User: What chemical problem does this site pose for an antibody?

Reply: The target is a tetratricopeptide repeat protein from Mucilaginibacter, possibly just one domain of it. The site is mostly helical and mixes aromatic and aliphatic side chains with charged ones. A binder has to cover the greasy surface while supplying partners for the polar groups it shields from water. All structures and binding effects here come from computation, and only experiments could confirm them.

User: Here are the sequences, numbered sequentially along each chain.

Target: MKTLILVLLIIYSAWQTETFEQSYQEGFAFLQARNFQSAIAKFKYSYKINRNYKTAYYIALCYSRMHSVDSCKKYAQIVMNDSQTPANYKLESRNMYNSTQSNISVSGRMESETDK

Starting Fv: VH: EVQLQQSGTVLARPGASVKMSCEASGYTFTSHNMHWLKKRPGQGLEWIGTISPLVGVTSYNQRFKGKAKLTAVTSTSTAYMELSSLTNEDSAVYYCTRQDFTEHYGDILAYWGQGTTLTVSS VL: DIQMTQTTSSLSASLGDRVTISCRASQDISKYLTWYQQKPDGTVKLLIYYASNLYSGVPSRFSGSGSGTDYSLTISNLEQEDVANYFCQQDERWPWTFGGGTKLEIK

Computed backbone of the complex, before any changes:
């Protein structure tokens, strides 16, 4: 009984790790392809399984590129408030949070992709 | 270390097609998108397009839609570009380059293949 | 498409000199500007990204500046290995576009 439960827990843990990593890597590939909606969907699935500050950072970055101000600020604040977040990621998240209230131009990227 | 090894020089006739390769090593092939660039003498580089080996999506510069076709084979870590209906305007050096990512979200090109020279002549 | 212009196609300078290479975009690219070095043997190195950030392993005598449409690369204390073609790229939007390059020679 205990041995079977341990084996099932090990299998479940391995499945969760593989699913998290796969979704994260797919999100990153979509981000590089400037497919921000698909990237966000993959990163959010990964974040649901493993609440990693870097995944939240990339979600914020995607929303910034899409000019989704409220969503960008939400995830940027999550990154800034996470105790595991390194100082450089906190700084970049603060910049994203503040840039949605200023005229820092990420705005042209979405228009450029549609113009093509 | 990261290396992108491109296929050799191609001599072709107008109207033909050519398929050139970019074999990647020193990293996980599916972790980075691959880009293709064209260089003609006296001109700046032109961006042809990109492929994501992990998710299979491609994007093309409008000027190369119908001219270039990008594919990737993950089992051999190799990206391919096929150019069709060749003309003298297609005579150039073609580069593959790996997209990298920075803290500023910039799309940077830190690793380049050595280039493949294509000459189209009668 | 965003046009990238490097008006100086070649530049000749002496060892130890300081040179500045200009790059202009046809519209605002918000510092999404990258500088590359291509050596005579054809190898390409990334030097500067996001207008002013030095890429890992690049000597500190290289620096970048600019905003909006006007950008520059500065090379201080020129060395023989700096003989190369230098070109800029905007990555603000697709299609990526590149400057025509500035060839640097040392007398």
């Amino acid at each position: 009984m205990k041995t079977l439960i341990l084996v099932l827990l090990i299998i479940y843990s391995a499945w969760q790790t593989e699913t998290f990593e796969q979704s994260y890597q797919e999100g990153f590939a979509f981000l590089q392809a400037r497919n921000f909606q698909s990237a966000i969907a993959k990163f959010k699935y990964s974040y649901k399984i493993n609440r990693n500050y870097k995944t939240a950072y990339y979600i914020a970055l995607c929303y910034s590129r899409m000019h989704s101000v409220d969503s960008c600020k939400k995830y940027a604040q999550i990154v800034m408030n996470d105790s595991q977040t390194p100082a450089n990621y906190k700084l970049e998240s603060r910049n994203m949070y503040n840039s949605t209230q200023s005229n820092i131009s990420v705005s042209g990227r979405m228009e450029s992709e549609t113009d093509k | 270390e990261v290396q992108l090894q491109q296929s050799g020089t191609v001599l072709a006739r107008p109207g033909a097609s050519v398929k050139m390769s970019c074999e990647a090593s020193g990293y996980t092939f599916t972790s980075h998108n691959m880009h293709w660039l064209k260089k003609r003498p006296g001109q700046g580089l032109e961006w042809i397009g990109t492929i994501s080996p992990l998710v299979g999506v491609t994007s093309y510069n409008q000027r190369f839609k119908g001219k270039a076709k990008l594919t990737a084979v993950t089992s051999t870590s190799t990206a391919y570009m096929e150019l069709s209906s060749l003309t003298n305007e297609d005579s150039a050096v073609y580069y593959c380059t790996r997209q990298d990512f920075t803290e500023h979200y910039g799309d940077i090109l830190a690793y380049w293949g050595q280039g493949t020279t294509l000459t189209v002549s009668s | 498409d965003i046009q990238m212009t490097q008006t100086t196609s070649s530049l000749s300078a002496s060892l130890g000199d300081r040179v500045t290479i200009s790059c202009r975009a046809s519209q605002d690219i918000s510092k999404y500007l990258t500088w590359y070095q291509q050596k005579p043997d054809g190898t390409v190195k990334l030097l500067i990204y996001y207008a002013s950030n030095l890429y890992s392993g690049v000597p500190s005598r290289f620096s970048g500046s600019g905003s909006g449409t006007d950008y520059s690369l500065t090379i201080s204390n020129l060395e023989q290995e700096d003989v190369a073609n230098y070109f800029c790229q905007q990555d603000e939007r697709w299609p990526w576009t590149f400057g025509g390059g500035t060839k640097l020679e040392i007398k």

How do they meet?

Reply: VH L54 and V55 lie against the target helix around E26 and A29, while VH N33 and Q99 hydrogen-bond to its backbone. In CDR-H3, VH F101 rests among target F28, L31, Y58 and L61, and VH H104 meets target E92. Target R34, in a loop, forms a salt bridge with VH D107 and also contacts CDR-L3. This design is the first reference, and any variant that scores above the reference replaces it.

User: What does VH N33F do in CDR-H1?

Reply: It is predicted to be harmful, so N33 stays. The asparagine hydrogen-bonds to the backbone of target A29 and lies against Q32. With phenylalanine, the complex cannot be modelled reliably. The ring cannot make that bond and may be too bulky so close to the helix.

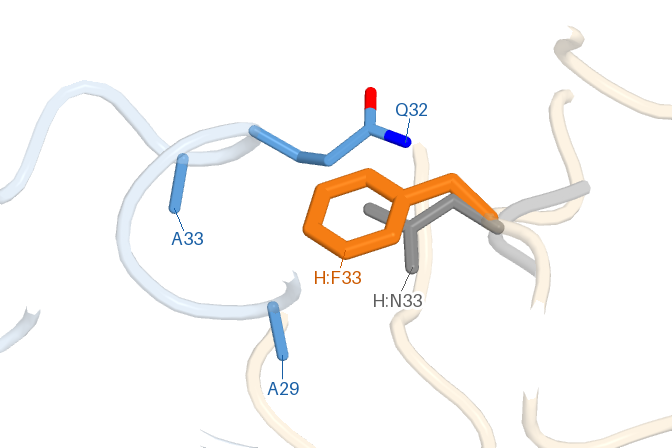
VH N33F near target A29, Q32 and A33, with the old side chain gray, the new one orange and target residues blue. Dashes in these pictures mark polar contacts in a single prediction; the text goes by what most predictions agree on, which may be fewer bonds.

User: And VL W94Y, in CDR-L3?

Reply: This variant scores above the reference and replaces it. Tryptophan touches target A33 and R34, whereas tyrosine keeps only R34. Elsewhere, VH F101 trades target Y58 for Q32, and the backbone of VH E103 gains a hydrogen bond to target R65. The smaller ring may let the loops settle better while still offering arginine an aromatic face.

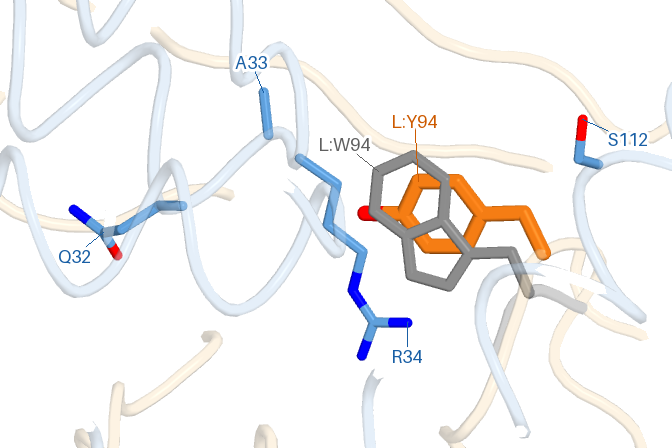
VL W94Y with target Q32, A33, R34 and S112.

User: How does VH H104F fare in CDR-H3?

Reply: It is predicted to be helpful and joins VL Y94 in the reference. Here histidine hydrogen-bonds to target Y57 and E92 and touches E92 and M96. Phenylalanine gives up those bonds and nestles among Y57, N88, Y89 and E92. Neighboring VH E103 loses its contacts with target Y57 and R65. A nonpolar ring between tyrosines apparently outweighs these losses.

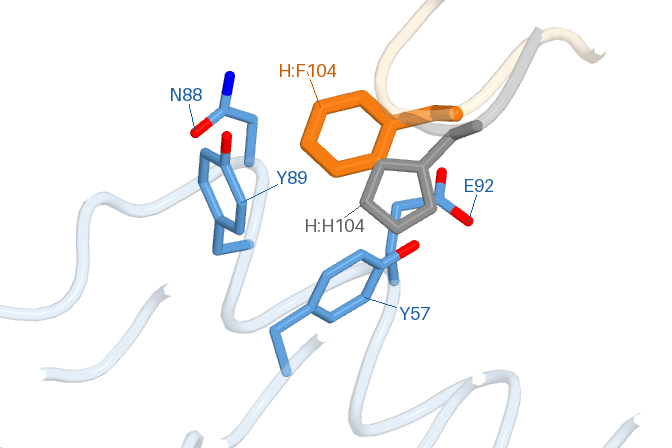
VH H104F among target Y57, N88, Y89 and E92, with the old binder overlaid on the new pose.

User: What about VL R93S, in CDR-L3?

Reply: The mutation is predicted to be harmless but brings no gain, so the reference stands. Arginine and serine both only graze target R34, which suggests that this side chain contributes little.

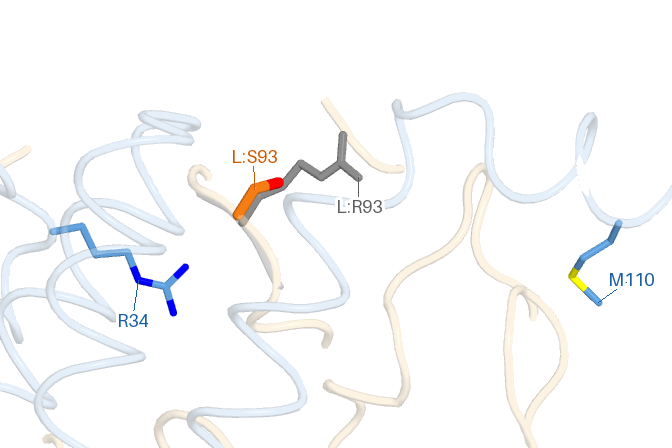
VL R93S beside target R34 and M110.

User: Suppose VH N33S, VH V57S and VL R93S come together.

Reply: The combination scores above the reference, and all three are carried forward. VH S33 brushes target Q32 and A33, much as asparagine does in the preceding reference, but no longer reaches A29. In CDR-H2, VH V57 lies against target F30, whereas serine only skims A33 and N35. VL position 93 still grazes target R34.

The binder shifts, perhaps because smaller side chains give it room. VL R93S is neutral alone, but neither VH mutation is isolated, so the credit belongs to the set.

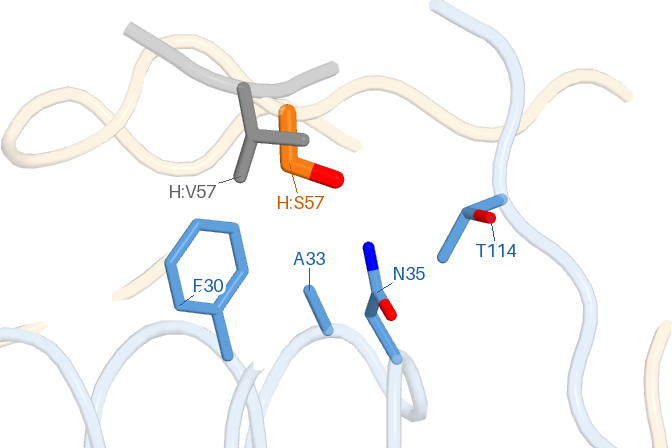
VH V57S with target F30, A33, N35 and T114.

User: What happens with VL D91S, in CDR-L3?

Reply: It scores about level with the reference, which keeps D91. The pose moves, yet serine makes the same hydrogen bond to target R34 as aspartate. That bond uses the binder's backbone, which may be why the negative charge is dispensable.

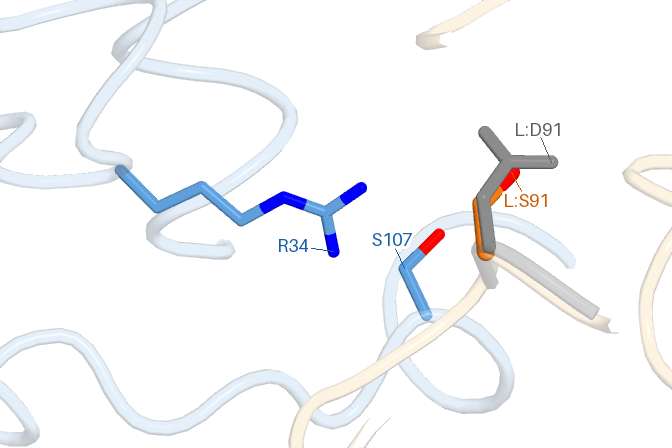
VL D91S near target R34 and S107.

User: And VH H32Y, in CDR-H1?

Reply: This mutation is predicted to be harmful and is dropped. Either ring has only a glancing contact with target Q32. The binder shifts and VH F101 gains contact with target Y58, so the contacts do not explain the decline.

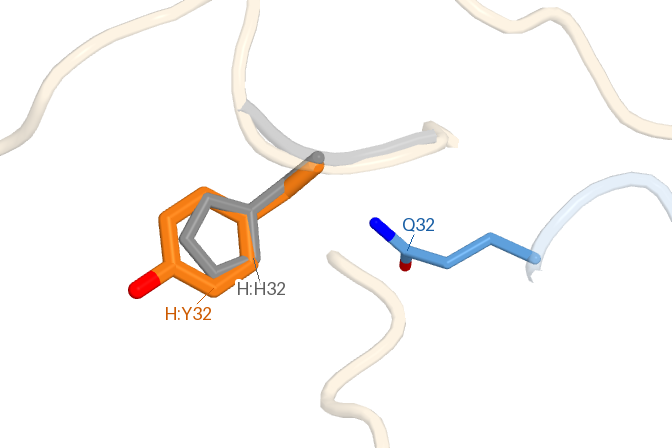
VH H32Y beside target Q32.

User: What if VH H32Y is combined with VH G106F and VL D91S?

Reply: That variant scores below the reference and is set aside. VH G106, in CDR-H3, has no lasting target contact, while phenylalanine reaches target L31 and L61. VH Y32 still grazes target Q32, and VL S91 keeps the backbone bond to target R34.

As the pose changes, VH F101 loses target L31. VH E103 exchanges its side-chain contacts with target Y58 for a backbone bond to it and a hydrogen bond to N88, and VH D107 gains a salt bridge with target R65. The new ring may be competing with VH F101, but VH H32Y is unfavorable alone, so the loss cannot be pinned on G106F.

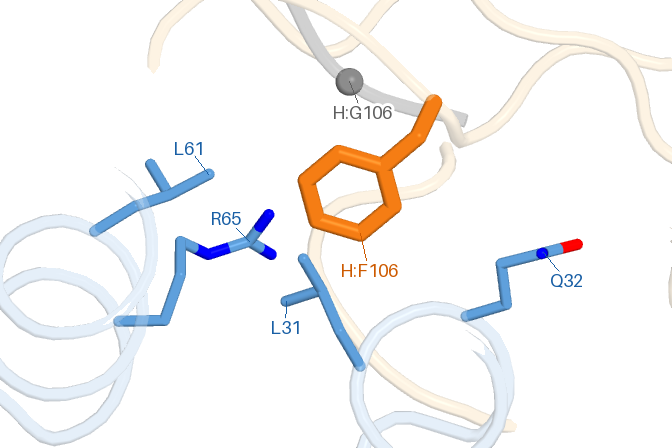
VH G106F with target L31, Q32, L61 and R65, with the old binder overlaid on the new pose.

User: How does VH V55A do in CDR-H2?

Reply: It falls far below the reference, and valine stays. Valine's branched side chain covers target E26, A29 and F30, and the alanine variant has no dependable pose. A lone methyl group is probably too small to fill this patch of helix.

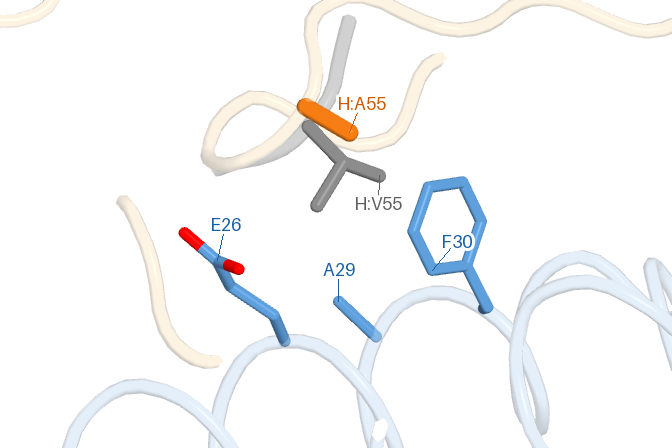
VH V55A with target E26, A29 and F30, with the variant overlaid on the earlier design's pose.

User: What about VL D91N?

Reply: It is predicted to be very harmful and is not kept. Aspartate's backbone bonds to target R34, but with asparagine no trustworthy arrangement emerges. Lost charge alone cannot be the reason, since serine is tolerated, and asparagine is about aspartate's size. The amide may disturb the loop's own hydrogen bonding, though the contacts leave this unresolved.

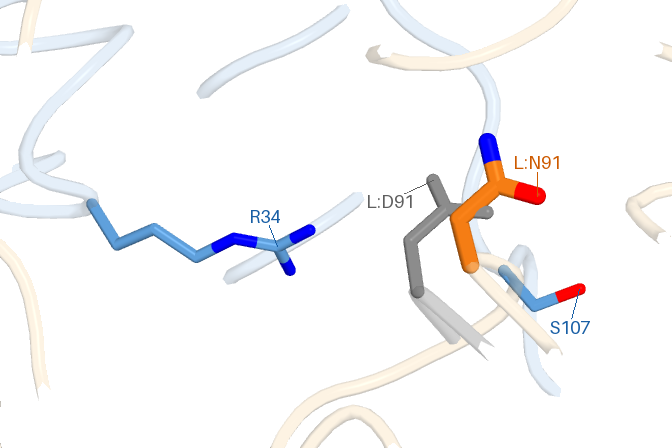
VL D91N near target R34 and S107.

User: And VH H32Y with VH Q99A and VL N53S?

Reply: Together they score far below the reference, so none is adopted. VH Q99, at the base of CDR-H3, hydrogen-bonds to the backbone of target Q32, and alanine makes no steady contact. VH Y32 again skims target Q32, while VL position 53, in CDR-L2, stays clear of the target either way.

In the shifted pose, VH S52 and S59 bond to the backbone of target A29 and A33, respectively, without rescuing the design. Losing the glutamine's bond is a plausible cause, but this variant does not isolate it.

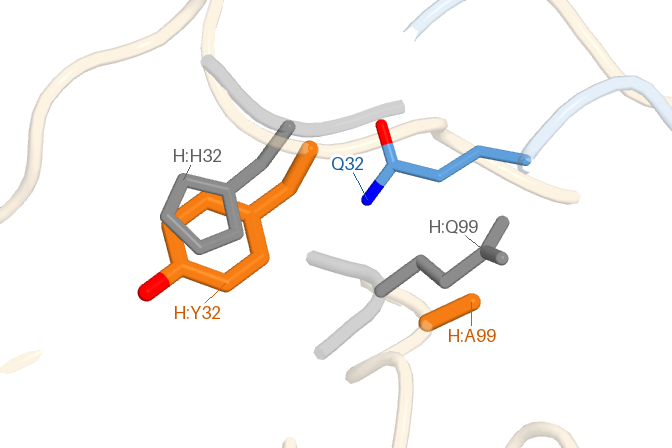
VH H32Y and VH Q99A around target Q32.

User: What does VH Q99L do alone?

Reply: Leucine is predicted to be strongly harmful, and the reference keeps glutamine. It touches target Q32 but cannot hydrogen-bond to its backbone. The binder moves, and target R34 loses its salt bridge with VH D107, its bond to VL D91 and its contact with VL W96. New contacts from VH S52, S59 and F101 do not compensate. The glutamine's amide seems to hold the binder in register for the arginine.

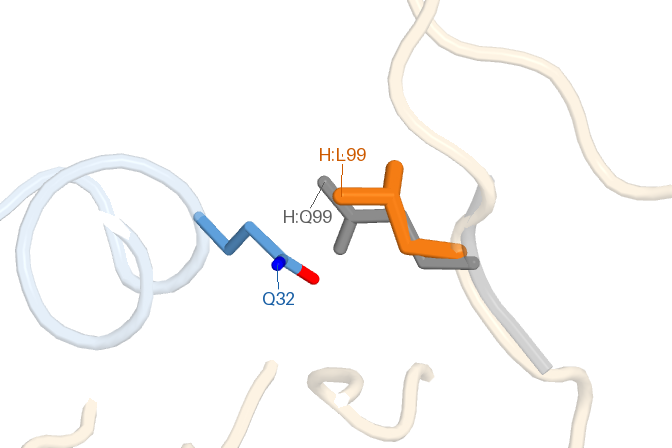
VH Q99L beside target Q32.

User: How does VH D107I fare in CDR-H3?

Reply: It scores far below the reference and is discarded. Aspartate forms the salt bridge with target R34, and the isoleucine variant cannot be placed with confidence. A hydrocarbon side chain would leave that positive charge without its partner, a likely cost.

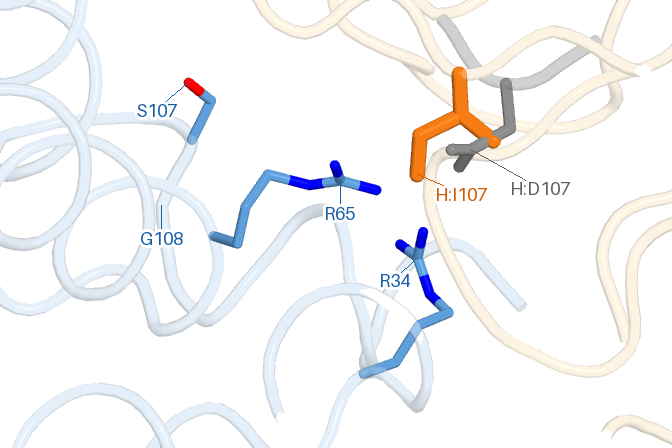
VH D107I with target R34, R65, S107 and G108.

User: And VH D107E?

Reply: This too is predicted to be very harmful, so aspartate remains. Glutamate keeps the salt bridge with target R34, but the pose shifts and VL W96 loses its contact with that arginine. The extra methylene probably holds the charge at an awkward distance. Taken with isoleucine, this suggests that both charge and length matter.

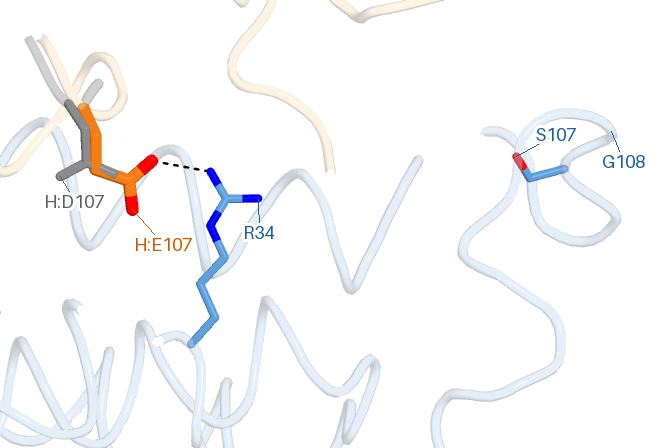
VH D107E with target R34, S107 and G108.

User: What about VH S33H, VH S57D and VL Y94F together?

Reply: The set lands far below the reference and is rejected. In the reference, VH S33 brushes target Q32 and A33, VH S57 skims target A33 and N35, and VL Y94 lies against target R34. The variant yields no reliable complex. Crowding at VH 33 would fit the earlier phenylalanine result, but the added charge or the missing hydroxyl could also be responsible.

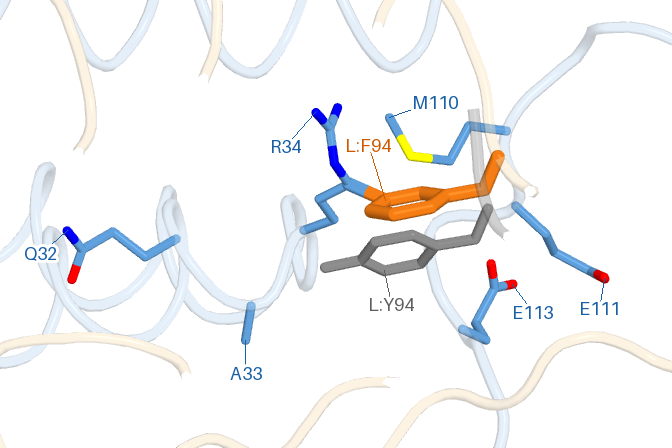
VL Y94F with target Q32, A33, R34, M110, E111 and E113.

User: What happens with VH F104L?

Reply: It is predicted to be markedly harmful, and phenylalanine stays. The ring contacts target Y57, N88, Y89 and E92, whereas leucine reaches only E92. Hydrophobicity alone seems insufficient, and a broad, flat side chain may be needed to meet the tyrosines.

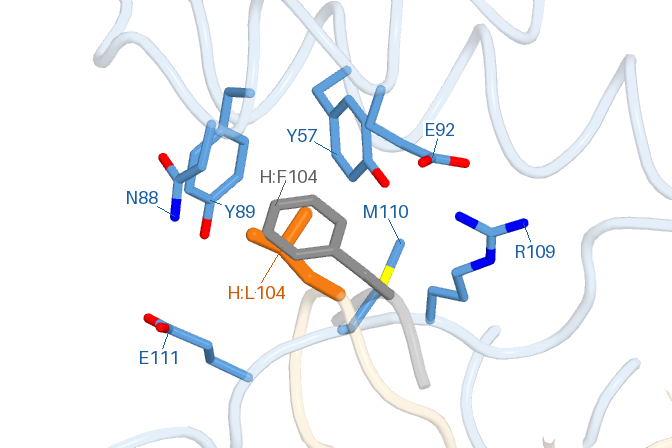
VH F104L with target Y57, N88, Y89, E92, R109, M110 and E111.

User: And VH F104H?

Reply: Restoring histidine scores far below the reference, which is unchanged. Phenylalanine's fit among target Y57, N88, Y89 and E92 gives way to an uncertain pose. Histidine is flat but smaller and more polar, which probably suits this patch less well. Earlier designs do have a modelled pose with it, so the serines added since may make the binder more dependent on phenylalanine.

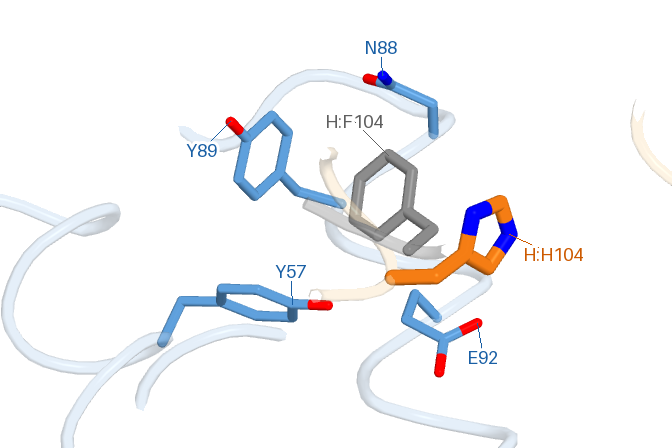
VH F104H with target Y57, N88, Y89 and E92.

User: Which design is best overall?

Reply: The one carrying VH N33S, V57S and H104F with VL R93S and W94Y. It scores far above the start, though its predicted interface is only moderately confident.

Final Fv: VH: EVQLQQSGTVLARPGASVKMSCEASGYTFTSHSMHWLKKRPGQGLEWIGTISPLVGSTSYNQRFKGKAKLTAVTSTSTAYMELSSLTNEDSAVYYCTRQDFTEFYGDILAYWGQGTTLTVSS VL: DIQMTQTTSSLSASLGDRVTISCRASQDISKYLTWYQQKPDGTVKLLIYYASNLYSGVPSRFSGSGSGTDYSLTISNLEQEDVANYFCQQDESYPWTFGGGTKLEIK

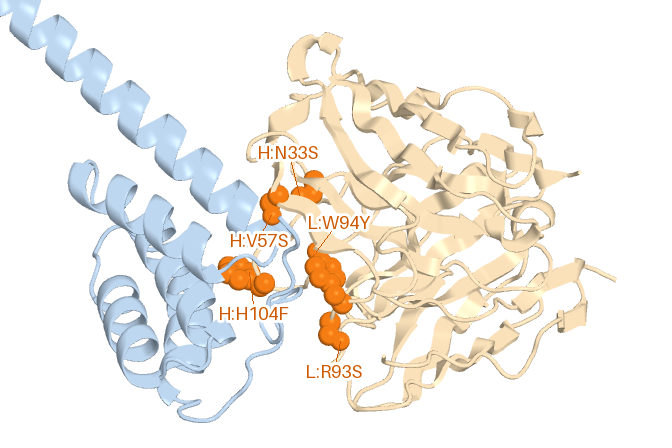
The whole final complex, with the target pale blue, the binder pale orange and side chains that differ from the start as orange spheres.

User: So what does this target want from a binder?

Reply: The predictions favor nonpolar cover on the helices and precisely placed polar groups around target Q32 and R34. VH 104 suits phenylalanine, set against target Y57 and Y89, and VH 55 needs more bulk than alanine, as valine provides over target A29 and F30. VH L54, F101 and E103 also contact the helices, though no variant tests them.

VH 99 favors glutamine, bonded to the backbone of target Q32. Target R34 is best served by a short acid at VH 107, tyrosine at VL 94 alongside VL W96, and a backbone bond from aspartate or serine at VL 91. Serines at VH 33, VH 57 and VL 93 are favored as a group.

The predictions argue against large rings at VH 33, tyrosine at VH 32, asparagine at VL 91, leucine or histidine at VH 104, and nonpolar replacements at VH 99 or 107. Even lengthening the acid at VH 107 is disfavored, so a partner for target R34 appears to need the right reach as well as the right charge.